# Nanobody design against a DUF6385 domain-containing protein

The target is a DUF6385 domain-containing protein from Bacillales, possibly a single domain of it.

Target sequence: MLGATITTGTLSSVTAISQKSFLEQETLGITTADALTPLSPVTTSILGLYSFFVYNSGTNPVNTQVEVSADGTHYFVDTISIDPLAAGSVDVLVPARFLKYTRLSYSSTTPGSPSTIDVIVNAQGT

Starting nanobody, numbered sequentially along the chain: QVQLQESGGGLVQPGGSLRLSCAASGSIEDIFLMGWYRQAPGKQREQVATIYSSGSTRYADSVKGRFTISRDNAKNTVYLQMNSLKPEDTAVYYCNAIYIDSSYKKDDSWGQGTQVTVSS

A model of the two together, with the target as the first chain:
Amino acid sequence: MLGATITTGTLSSVTAISQKSFLEQETLGITTADALTPLSPVTTSILGLYSFFVYNSGTNPVNTQVEVSADGTHYFVDTISIDPLAAGSVDVLVPARFLKYTRLSYSSTTPGSPSTIDVIVNAQGT
Amino acid sequence: QVQLQESGGGLVQPGGSLRLSCAASGSIEDIFLMGWYRQAPGKQREQVATIYSSGSTRYADSVKGRFTISRDNAKNTVYLQMNSLKPEDTAVYYCNAIYIDSSYKKDDSWGQGTQVTVSS
Repeated sequence: MLGATITTGTLSSVTAISQKSFLEQETLGITTADALTPLSPVTTSILGLYSFFVYNSGTNPVNTQVEVSADGTHYFVDTISIDPLAAGSVDVLVPARFLKYTRLSYSSTTPGSPSTIDVIVNAQGT
Repeated sequence: QVQLQESGGGLVQPGGSLRLSCAASGSIEDIFLMGWYRQAPGKQREQVATIYSSGSTRYADSVKGRFTISRDNAKNTVYLQMNSLKPEDTAVYYCNAIYIDSSYKKDDSWGQGTQVTVSS
């Protein structure tokens, strides 16, 4: 049985629920650009915690930010990484505000100097 | 913390193969990714291959189709199978692991490096 499907009709497996993430969405091997570029939004459900893991496997720094939207069209900045994400480093961004849609946006910190990042969205059941 | 032990480097002719191993011990439950970087003399360290806890993998363009990263969970060991080796692959290869605990405290560990030399 995959994920949190309750097709059997009982929720007696409390220990399994307390230990597990149900969703992990990965976008790997992104080449950054100078222009601020959004990833596809995640529909953030009523339940769960969302975090954005960003790994900079390239050679140049990268700016990242989390944006949120009620309608999927108009996005507002929720969380900005104050310092650029250095080469070989990771960051975890957790939205402070939870609207229906959440996305990560990125840009090359130094114009003309792209890097490569991996982004993983982790949603944990509460 | 996580400790890493690398092995498998050596001298090989162009077109040959090697298999690198990286055994992890310690707090291995918190490992989010493991991977291989390499550094040739006078060059910056560059990512070669990454395997995530999910099993997903990513490769540098220069090694795609020739290198394969894999994991043996029973031995807590990550392998890099390197086929069709070229002189340009000559470098010290470093295993690394990145782990993030439930408090979002992040850290990394690096192996000591293993030399791979490809020459005729």

All structures and binding effects described here are computed, not measured.

## 1. Ser54→Ile

Ser54→Ile, in the nanobody's CDR2, scores below the starting design. It trades a small hydroxyl side chain for a branched hydrophobic one. Neither sequence has a reliable placement on the target, so contacts cannot explain the drop. The starting sequence remains the working design.

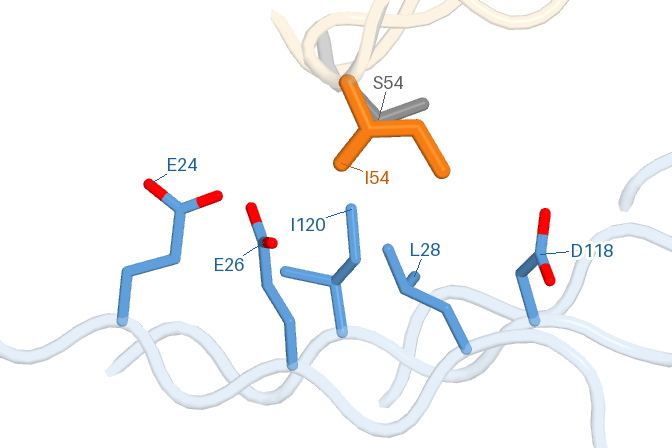
Ser54→Ile near target Glu24, Glu26 and Leu28, with the old binder laid onto the new pose; old side chains are gray, new ones orange and target residues blue. These views use one predicted model apiece and draw its polar contacts as dashes; the discussion ignores those that don't recur across predictions.

## 2. Tyr52→Phe and Ser54→Ile

Combining Tyr52→Phe with Ser54→Ile is predicted to diminish binding. Each mutation removes a hydroxyl from CDR2, leaving a greasier loop with fewer ways to form hydrogen bonds. The binding mode stays uncertain, and neither mutation is kept.

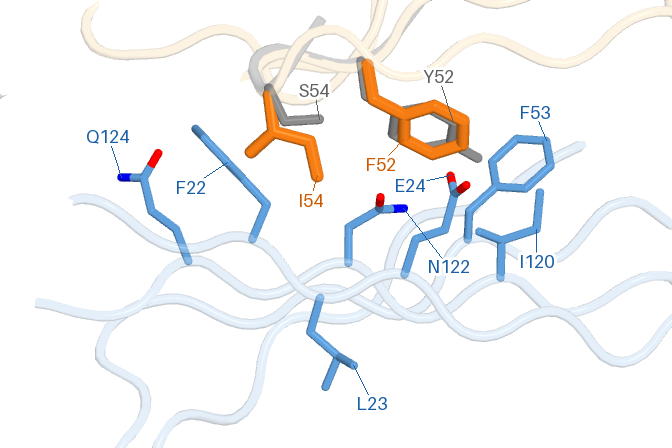
Tyr52→Phe and Ser54→Ile near target Phe22, Phe53 and Ile120, with the old binder laid onto the new pose.

## 3. Tyr52→Phe and Lys105→Asn

With Tyr52→Phe and Lys105→Asn, predicted affinity decreases. The second mutation replaces a long, positive CDR3 side chain with a short neutral amide. No dependable pose links either change to a target residue, and the working design stands.

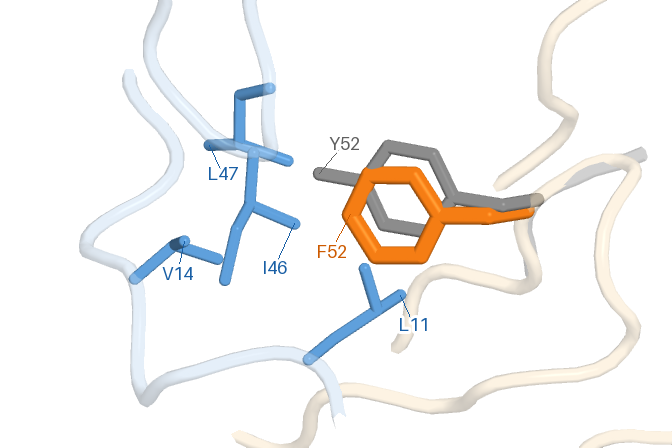
Tyr52→Phe near target Leu11, Val14, Ile46 and Leu47, with the old binder laid onto the new pose.

## 4. Met34→Ile and Ser54→Ile

The pair Met34→Ile and Ser54→Ile is predicted to be harmful. Position 34 of CDR1 usually faces a nanobody's core, where isoleucine would be stiffer than methionine. The complex remains poorly defined, and since Ser54→Ile already scores lower by itself, this says little about Ile34. Both are set aside.

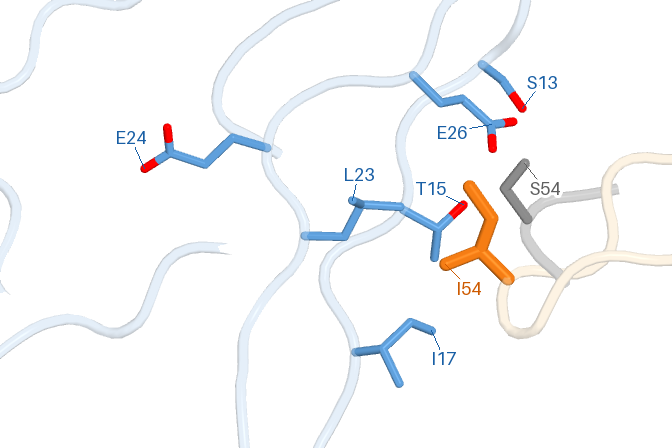
Ser54→Ile beside target Ile17, Leu23, Glu24 and Glu26.

## 5. Asn96→Asp and Ile100→Thr

A variant carrying Asn96→Asp and Ile100→Thr scores below the working design. It adds a negative charge at the base of CDR3 and shrinks a hydrophobic side chain further along the loop. Without a trustworthy pose the cause is unknown, and the variant is dropped.

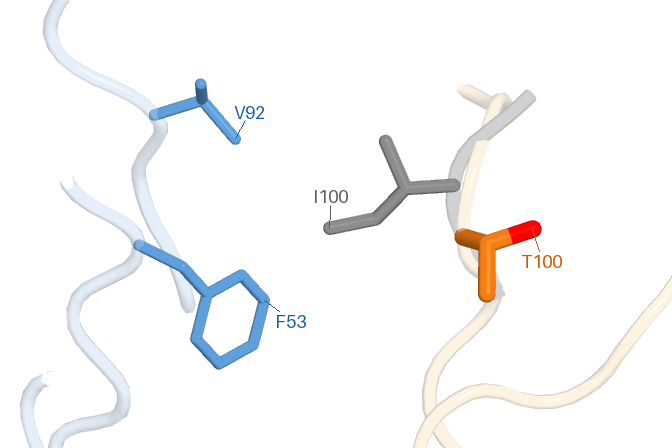
Ile100→Thr beside target Phe53 and Val92.

## 6. Phe32→Pro and Asn96→Tyr

Predicted affinity decreases when Phe32→Pro accompanies Asn96→Tyr. CDR1 loses an aromatic ring and gains a backbone constraint, while the base of CDR3 becomes bulkier. Either could disturb the loops, but there are no reliable contacts to check this against. Neither is retained.

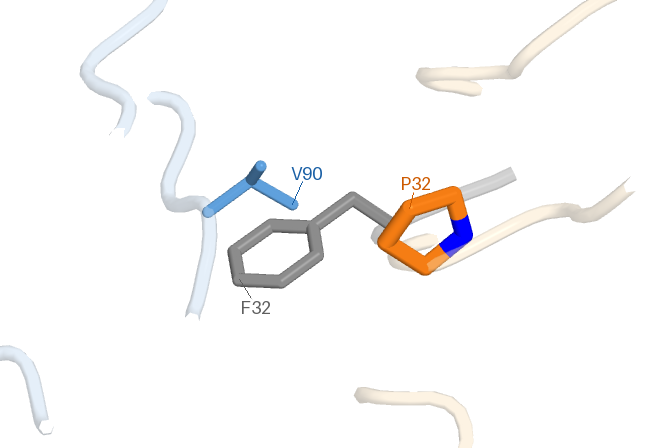
Phe32→Pro near target Val90, with the old binder laid onto the new pose.

## 7. Tyr52→Phe

On its own, Tyr52→Phe is predicted to diminish binding. The ring remains and only its hydroxyl goes. The nanobody still finds no convincing position on the target, leaving the loss unexplained, and the working design keeps tyrosine.

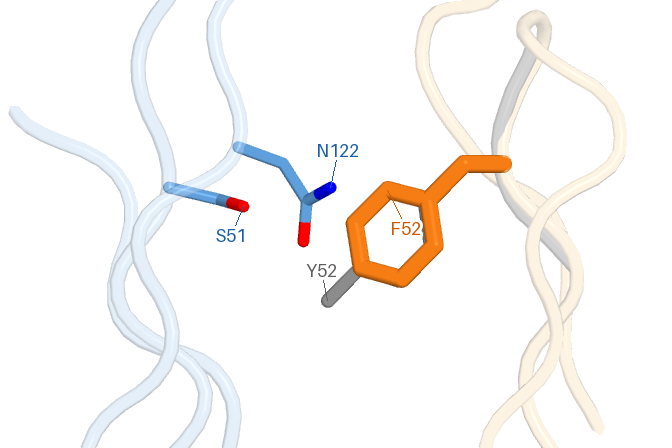
Tyr52→Phe near target Ser51 and Asn122, with the old binder laid onto the new pose.

## 8. Tyr52→Leu and Arg58→Tyr

Together, Tyr52→Leu and Arg58→Tyr are predicted to be harmless, scoring about level with the working design. CDR2 gives up one ring and a positive charge, and gains a ring elsewhere. A tie between two uncertain complexes reveals little about either position, and the variant is not adopted.

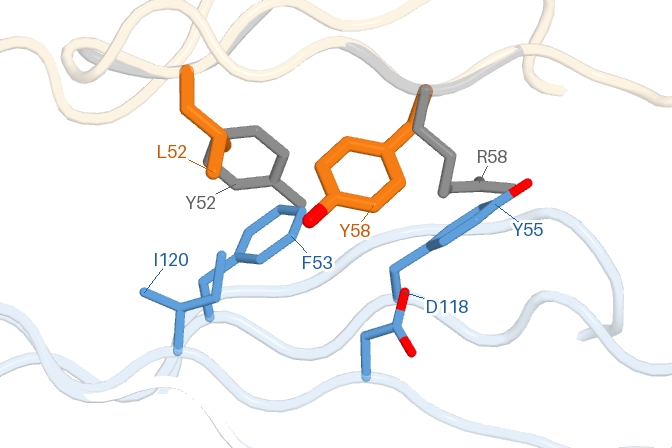
Tyr52→Leu and Arg58→Tyr near target Phe53, Tyr55, Asp118 and Ile120, with the old binder laid onto the new pose.

## 9. Phe32→Trp and Arg58→Asn

Phe32→Trp with Arg58→Asn scores below the working design. The CDR1 ring grows, while CDR2 loses a long charged side chain. The docking is again too uncertain to implicate either mutation, and both are discarded.

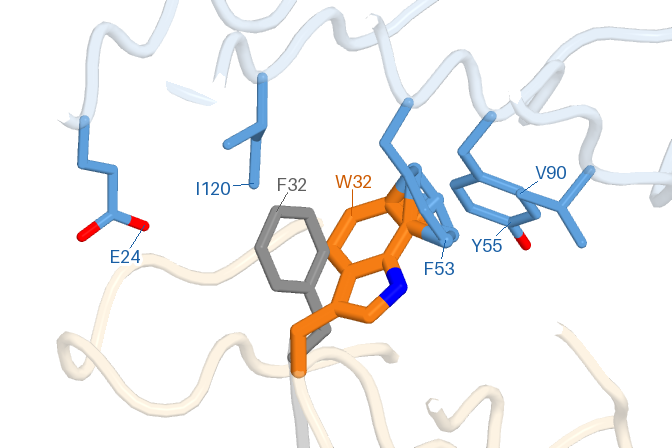
Phe32→Trp beside target Phe53, Tyr55, Val90 and Ile120.

## 10. Tyr52→Phe and Tyr99→Ser

Tyr52→Phe with Tyr99→Ser is predicted to boost binding greatly, and this variant becomes the working design. The nanobody now has a well-defined pose. Its Phe52 lies against target Leu28, Tyr55, Asp118 and Ile120, a largely hydrophobic patch of β-strand surface that suits a nonpolar ring. Ser99, in CDR3, makes no consistent contact with the target.

Since Tyr52→Phe alone scores lower in variant 7, the gain depends on Tyr99→Ser, though serine is untested without Phe52. Removing the bulky tyrosine may relieve an obstruction or let CDR3 take a better shape, but the contacts do not establish this.

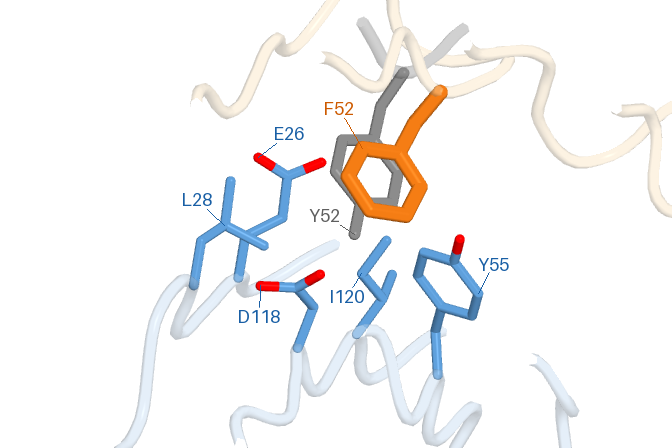
Tyr52→Phe among target Glu26, Leu28, Tyr55, Asp118 and Ile120.

## 11. Thr57→Ile

Thr57→Ile in CDR2 scores above the working design and is carried forward. Both threonine and isoleucine only graze target Leu28, and elsewhere the nanobody's Phe32 loses its contact with target Ile120, so the contacts do not account for the gain. Isoleucine keeps threonine's β-branched shape while replacing its hydroxyl with hydrocarbon, which might favor the local conformation.

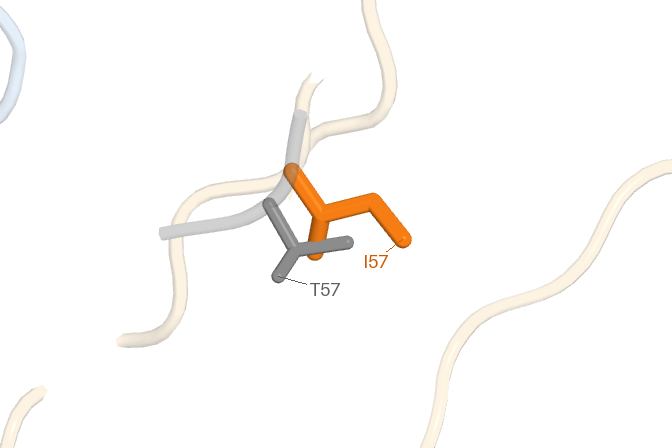
Thr57→Ile, with no target residue close enough to be drawn.

## 12. Met34→Ile and Asp108→Thr

With Met34→Ile and Asp108→Thr, predicted affinity increases, and both join the working design. Neither position holds a lasting contact with the target before or after, so the benefit is presumably indirect. Ile34 could adjust the packing beneath CDR1, and Thr108 removes a negative charge from CDR3, which might help against an acidic target. Their contributions cannot be separated.

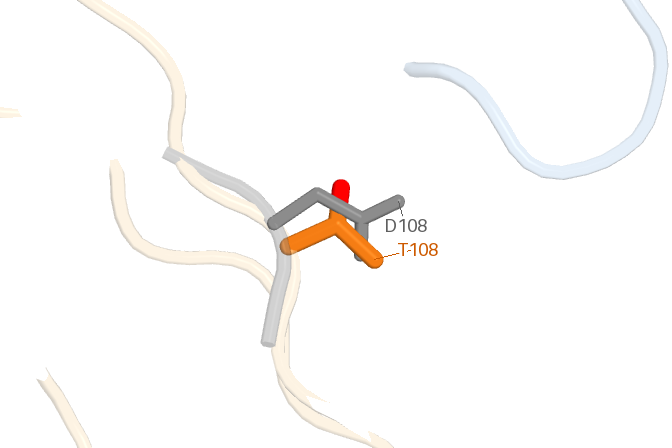
Asp108→Thr, with no target residue near enough to appear.

## 13. Phe52→Asn and Arg58→His

Phe52→Asn with Arg58→His is predicted to be very harmful. In the working design, Phe52 covers the patch around target Leu28 and Ile120. The nanobody's Arg58 rests against target Leu28, hydrogen-bonds to target Ser57 and forms a salt bridge with target Asp118.

Asparagine offers little hydrophobic surface, and histidine is shorter than arginine and mostly uncharged. Either change could explain why the variant has no defined pose, and it is rejected.

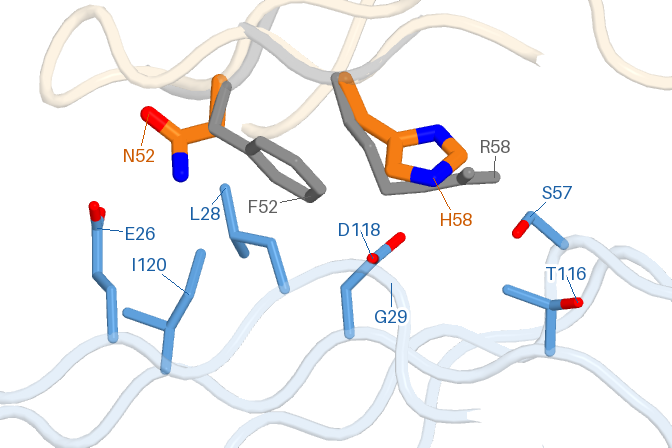
Phe52→Asn and Arg58→His near target Leu28, Ser57, Asp118 and Ile120, with the variant laid onto the earlier design's pose.

## 14. Phe52→Asn and Ser56→Glu

Pairing Phe52→Asn with Ser56→Glu scores far below the working design. The nanobody's Ser56 normally hydrogen-bonds to target Glu26, and a glutamate here would be expected to repel that carboxylate. The ring at position 52 is also gone, so the loss of a reliable pose cannot be assigned to one mutation. Phe52 and Ser56 stay.

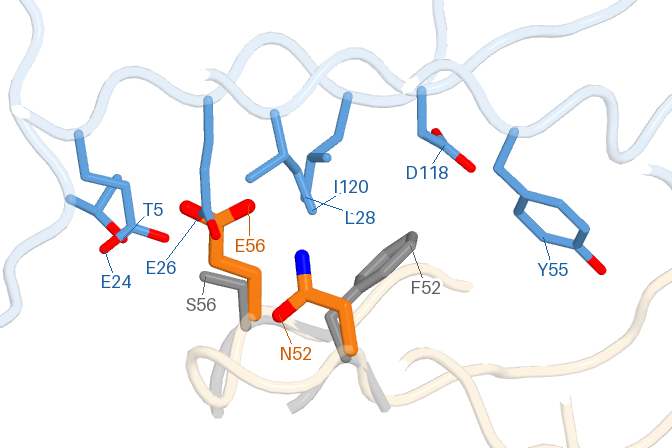
Phe52→Asn and Ser56→Glu near target Glu26, Leu28, Tyr55 and Ile120, with the variant laid onto the earlier design's pose.

## 15. Arg58→Lys and Asn96→Arg

Predicted affinity decreases sharply with Arg58→Lys and Asn96→Arg, and the pose becomes uncertain. Lysine keeps the positive charge but lacks arginine's broad guanidinium group, so it may not engage target Ser57 and Asp118 together. The nanobody's Asn96 only brushes target Tyr55, and a long charged residue there could crowd the interface. Either could be responsible, and neither is kept.

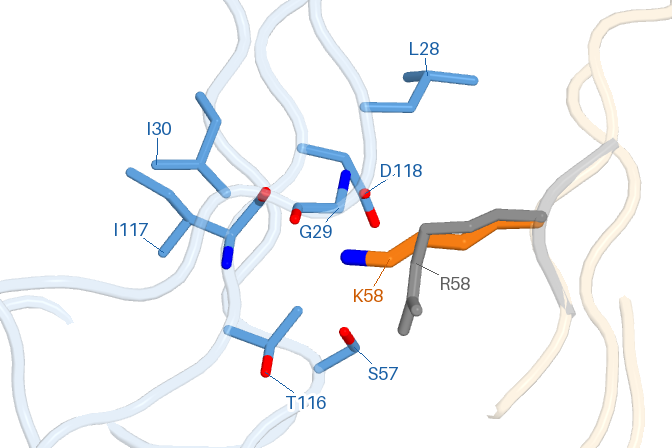
Arg58→Lys near target Leu28, Ser57 and Asp118, with the variant laid onto the earlier design's pose.

## 16. Arg58→Asn and Asn96→Asp

Arg58→Asn plus Asn96→Asp is predicted to diminish binding severely. Asn58 cannot replace the salt bridge to target Asp118, while Asp96 would put a negative charge near the ring of target Tyr55. Both shift the nanobody's charge toward negative, plausibly a poor match for this target. No dependable pose survives, and the working design is unchanged.

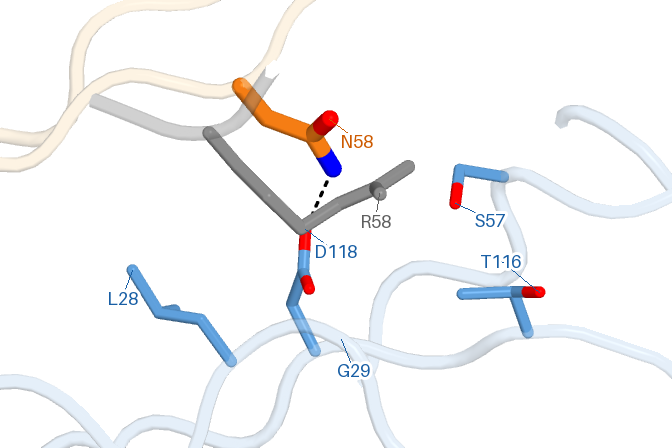
Arg58→Asn beside target Leu28, Ser57, Thr116 and Asp118.

## 17. Phe32→Gln and Ile98→Ser

The variant with Phe32→Gln and Ile98→Ser scores far below the working design. Before the change, the nanobody's Phe32 sits against target Phe53, Val90 and, once again, Ile120, while its Ile98 meets target Tyr55 and Val90. Two polar replacements probably leave this hydrophobic surface poorly covered. The placement is no longer reliable, and the pair is dropped without showing which matters more.

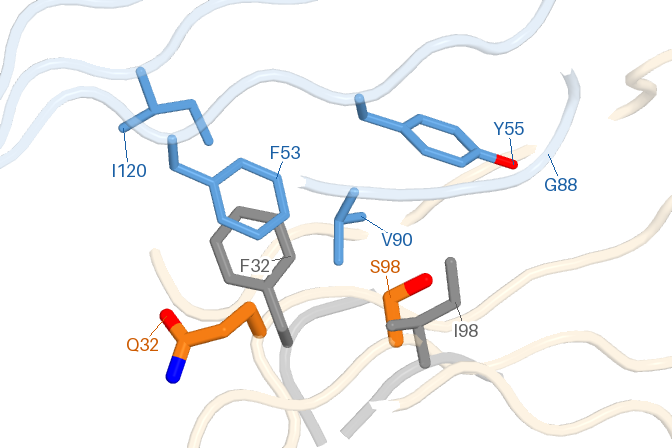
Phe32→Gln and Ile98→Ser beside target Phe53, Tyr55, Val90 and Ile120.

## 18. Phe52→His and Tyr104→Gly

Phe52→His together with Tyr104→Gly is predicted to be strongly harmful. Histidine retains a ring, but a smaller and more polar one, for the patch around target Leu28 and Ile120. In CDR3, Tyr104 lies over target Val92 and Val94 and hydrogen-bonds to target Ser51. Glycine can supply neither side-chain interaction and may loosen the loop. Either mutation could underlie the loss of a clear pose, and both are rejected.

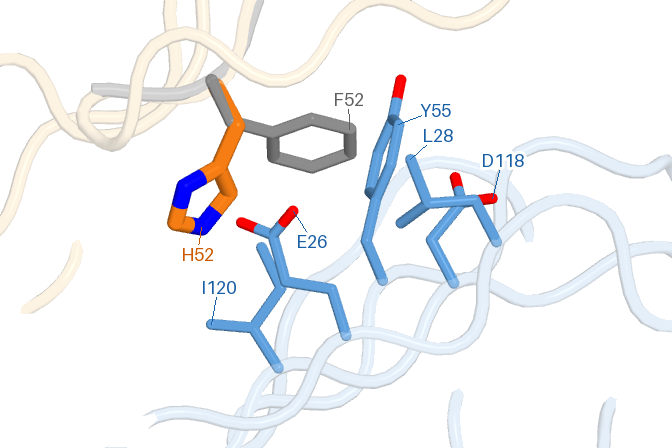
Phe52→His near target Leu28, Tyr55, Asp118 and Ile120, with the variant laid onto the earlier design's pose.

## The resulting design and what the target favors

The best design is variant 12, which carries Met34→Ile, Tyr52→Phe, Thr57→Ile, Tyr99→Ser and Asp108→Thr. It scores far above the start, and its interface is predicted with confidence.

Final sequence: QVQLQESGGGLVQPGGSLRLSCAASGSIEDIFLIGWYRQAPGKQREQVATIFSSGSIRYADSVKGRFTISRDNAKNTVYLQMNSLKPEDTAVYYCNAISIDSSYKKDTSWGQGTQVTVSS

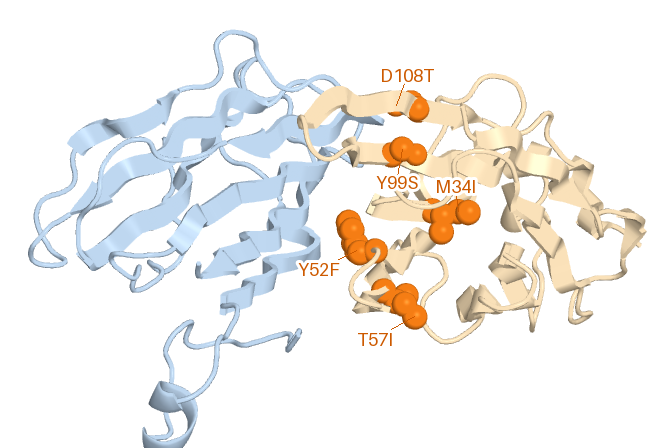
The whole final complex, with the target in pale blue, the binder in pale orange and side chains that differ from the start as orange spheres.

The predictions favor hydrophobic side chains across the target's exposed strands. Nanobody Phe52 covers target Leu28, Tyr55 and Ile120, while nanobody Phe32, Leu33, Ile98 and Ile100 share the surface formed by target Phe53, Tyr55, Val90, Val92 and Ile120. At position 104, tyrosine supplies both a ring for target Val92 and Val94 and a hydrogen bond to target Ser51.

Around this core, the models favor matched polar partners: small hydroxyl residues at nanobody positions 54 and 56 for target Glu26, and arginine at 58 for target Asp118 and Ser57. Nanobody Lys106 hydrogen-bonds to the backbone of target Val90. The framework contributes too, with Tyr37 hydrogen-bonding to target Tyr55, and Gln44 and Gln47 resting against target Thr59 and Ser57, respectively.

Positions with little or no contact also matter. The predictions favor serine over tyrosine at nanobody position 99 alongside Phe52, isoleucine at 57, and the Ile34 and Thr108 pair. They argue against polar replacements at 32, 52 and 98, glycine at 104, an acid facing target Glu26, charge or bulk at 96, and giving up Arg58. These warnings all come from paired mutations, so each is less certain for a single position than for the pair tested.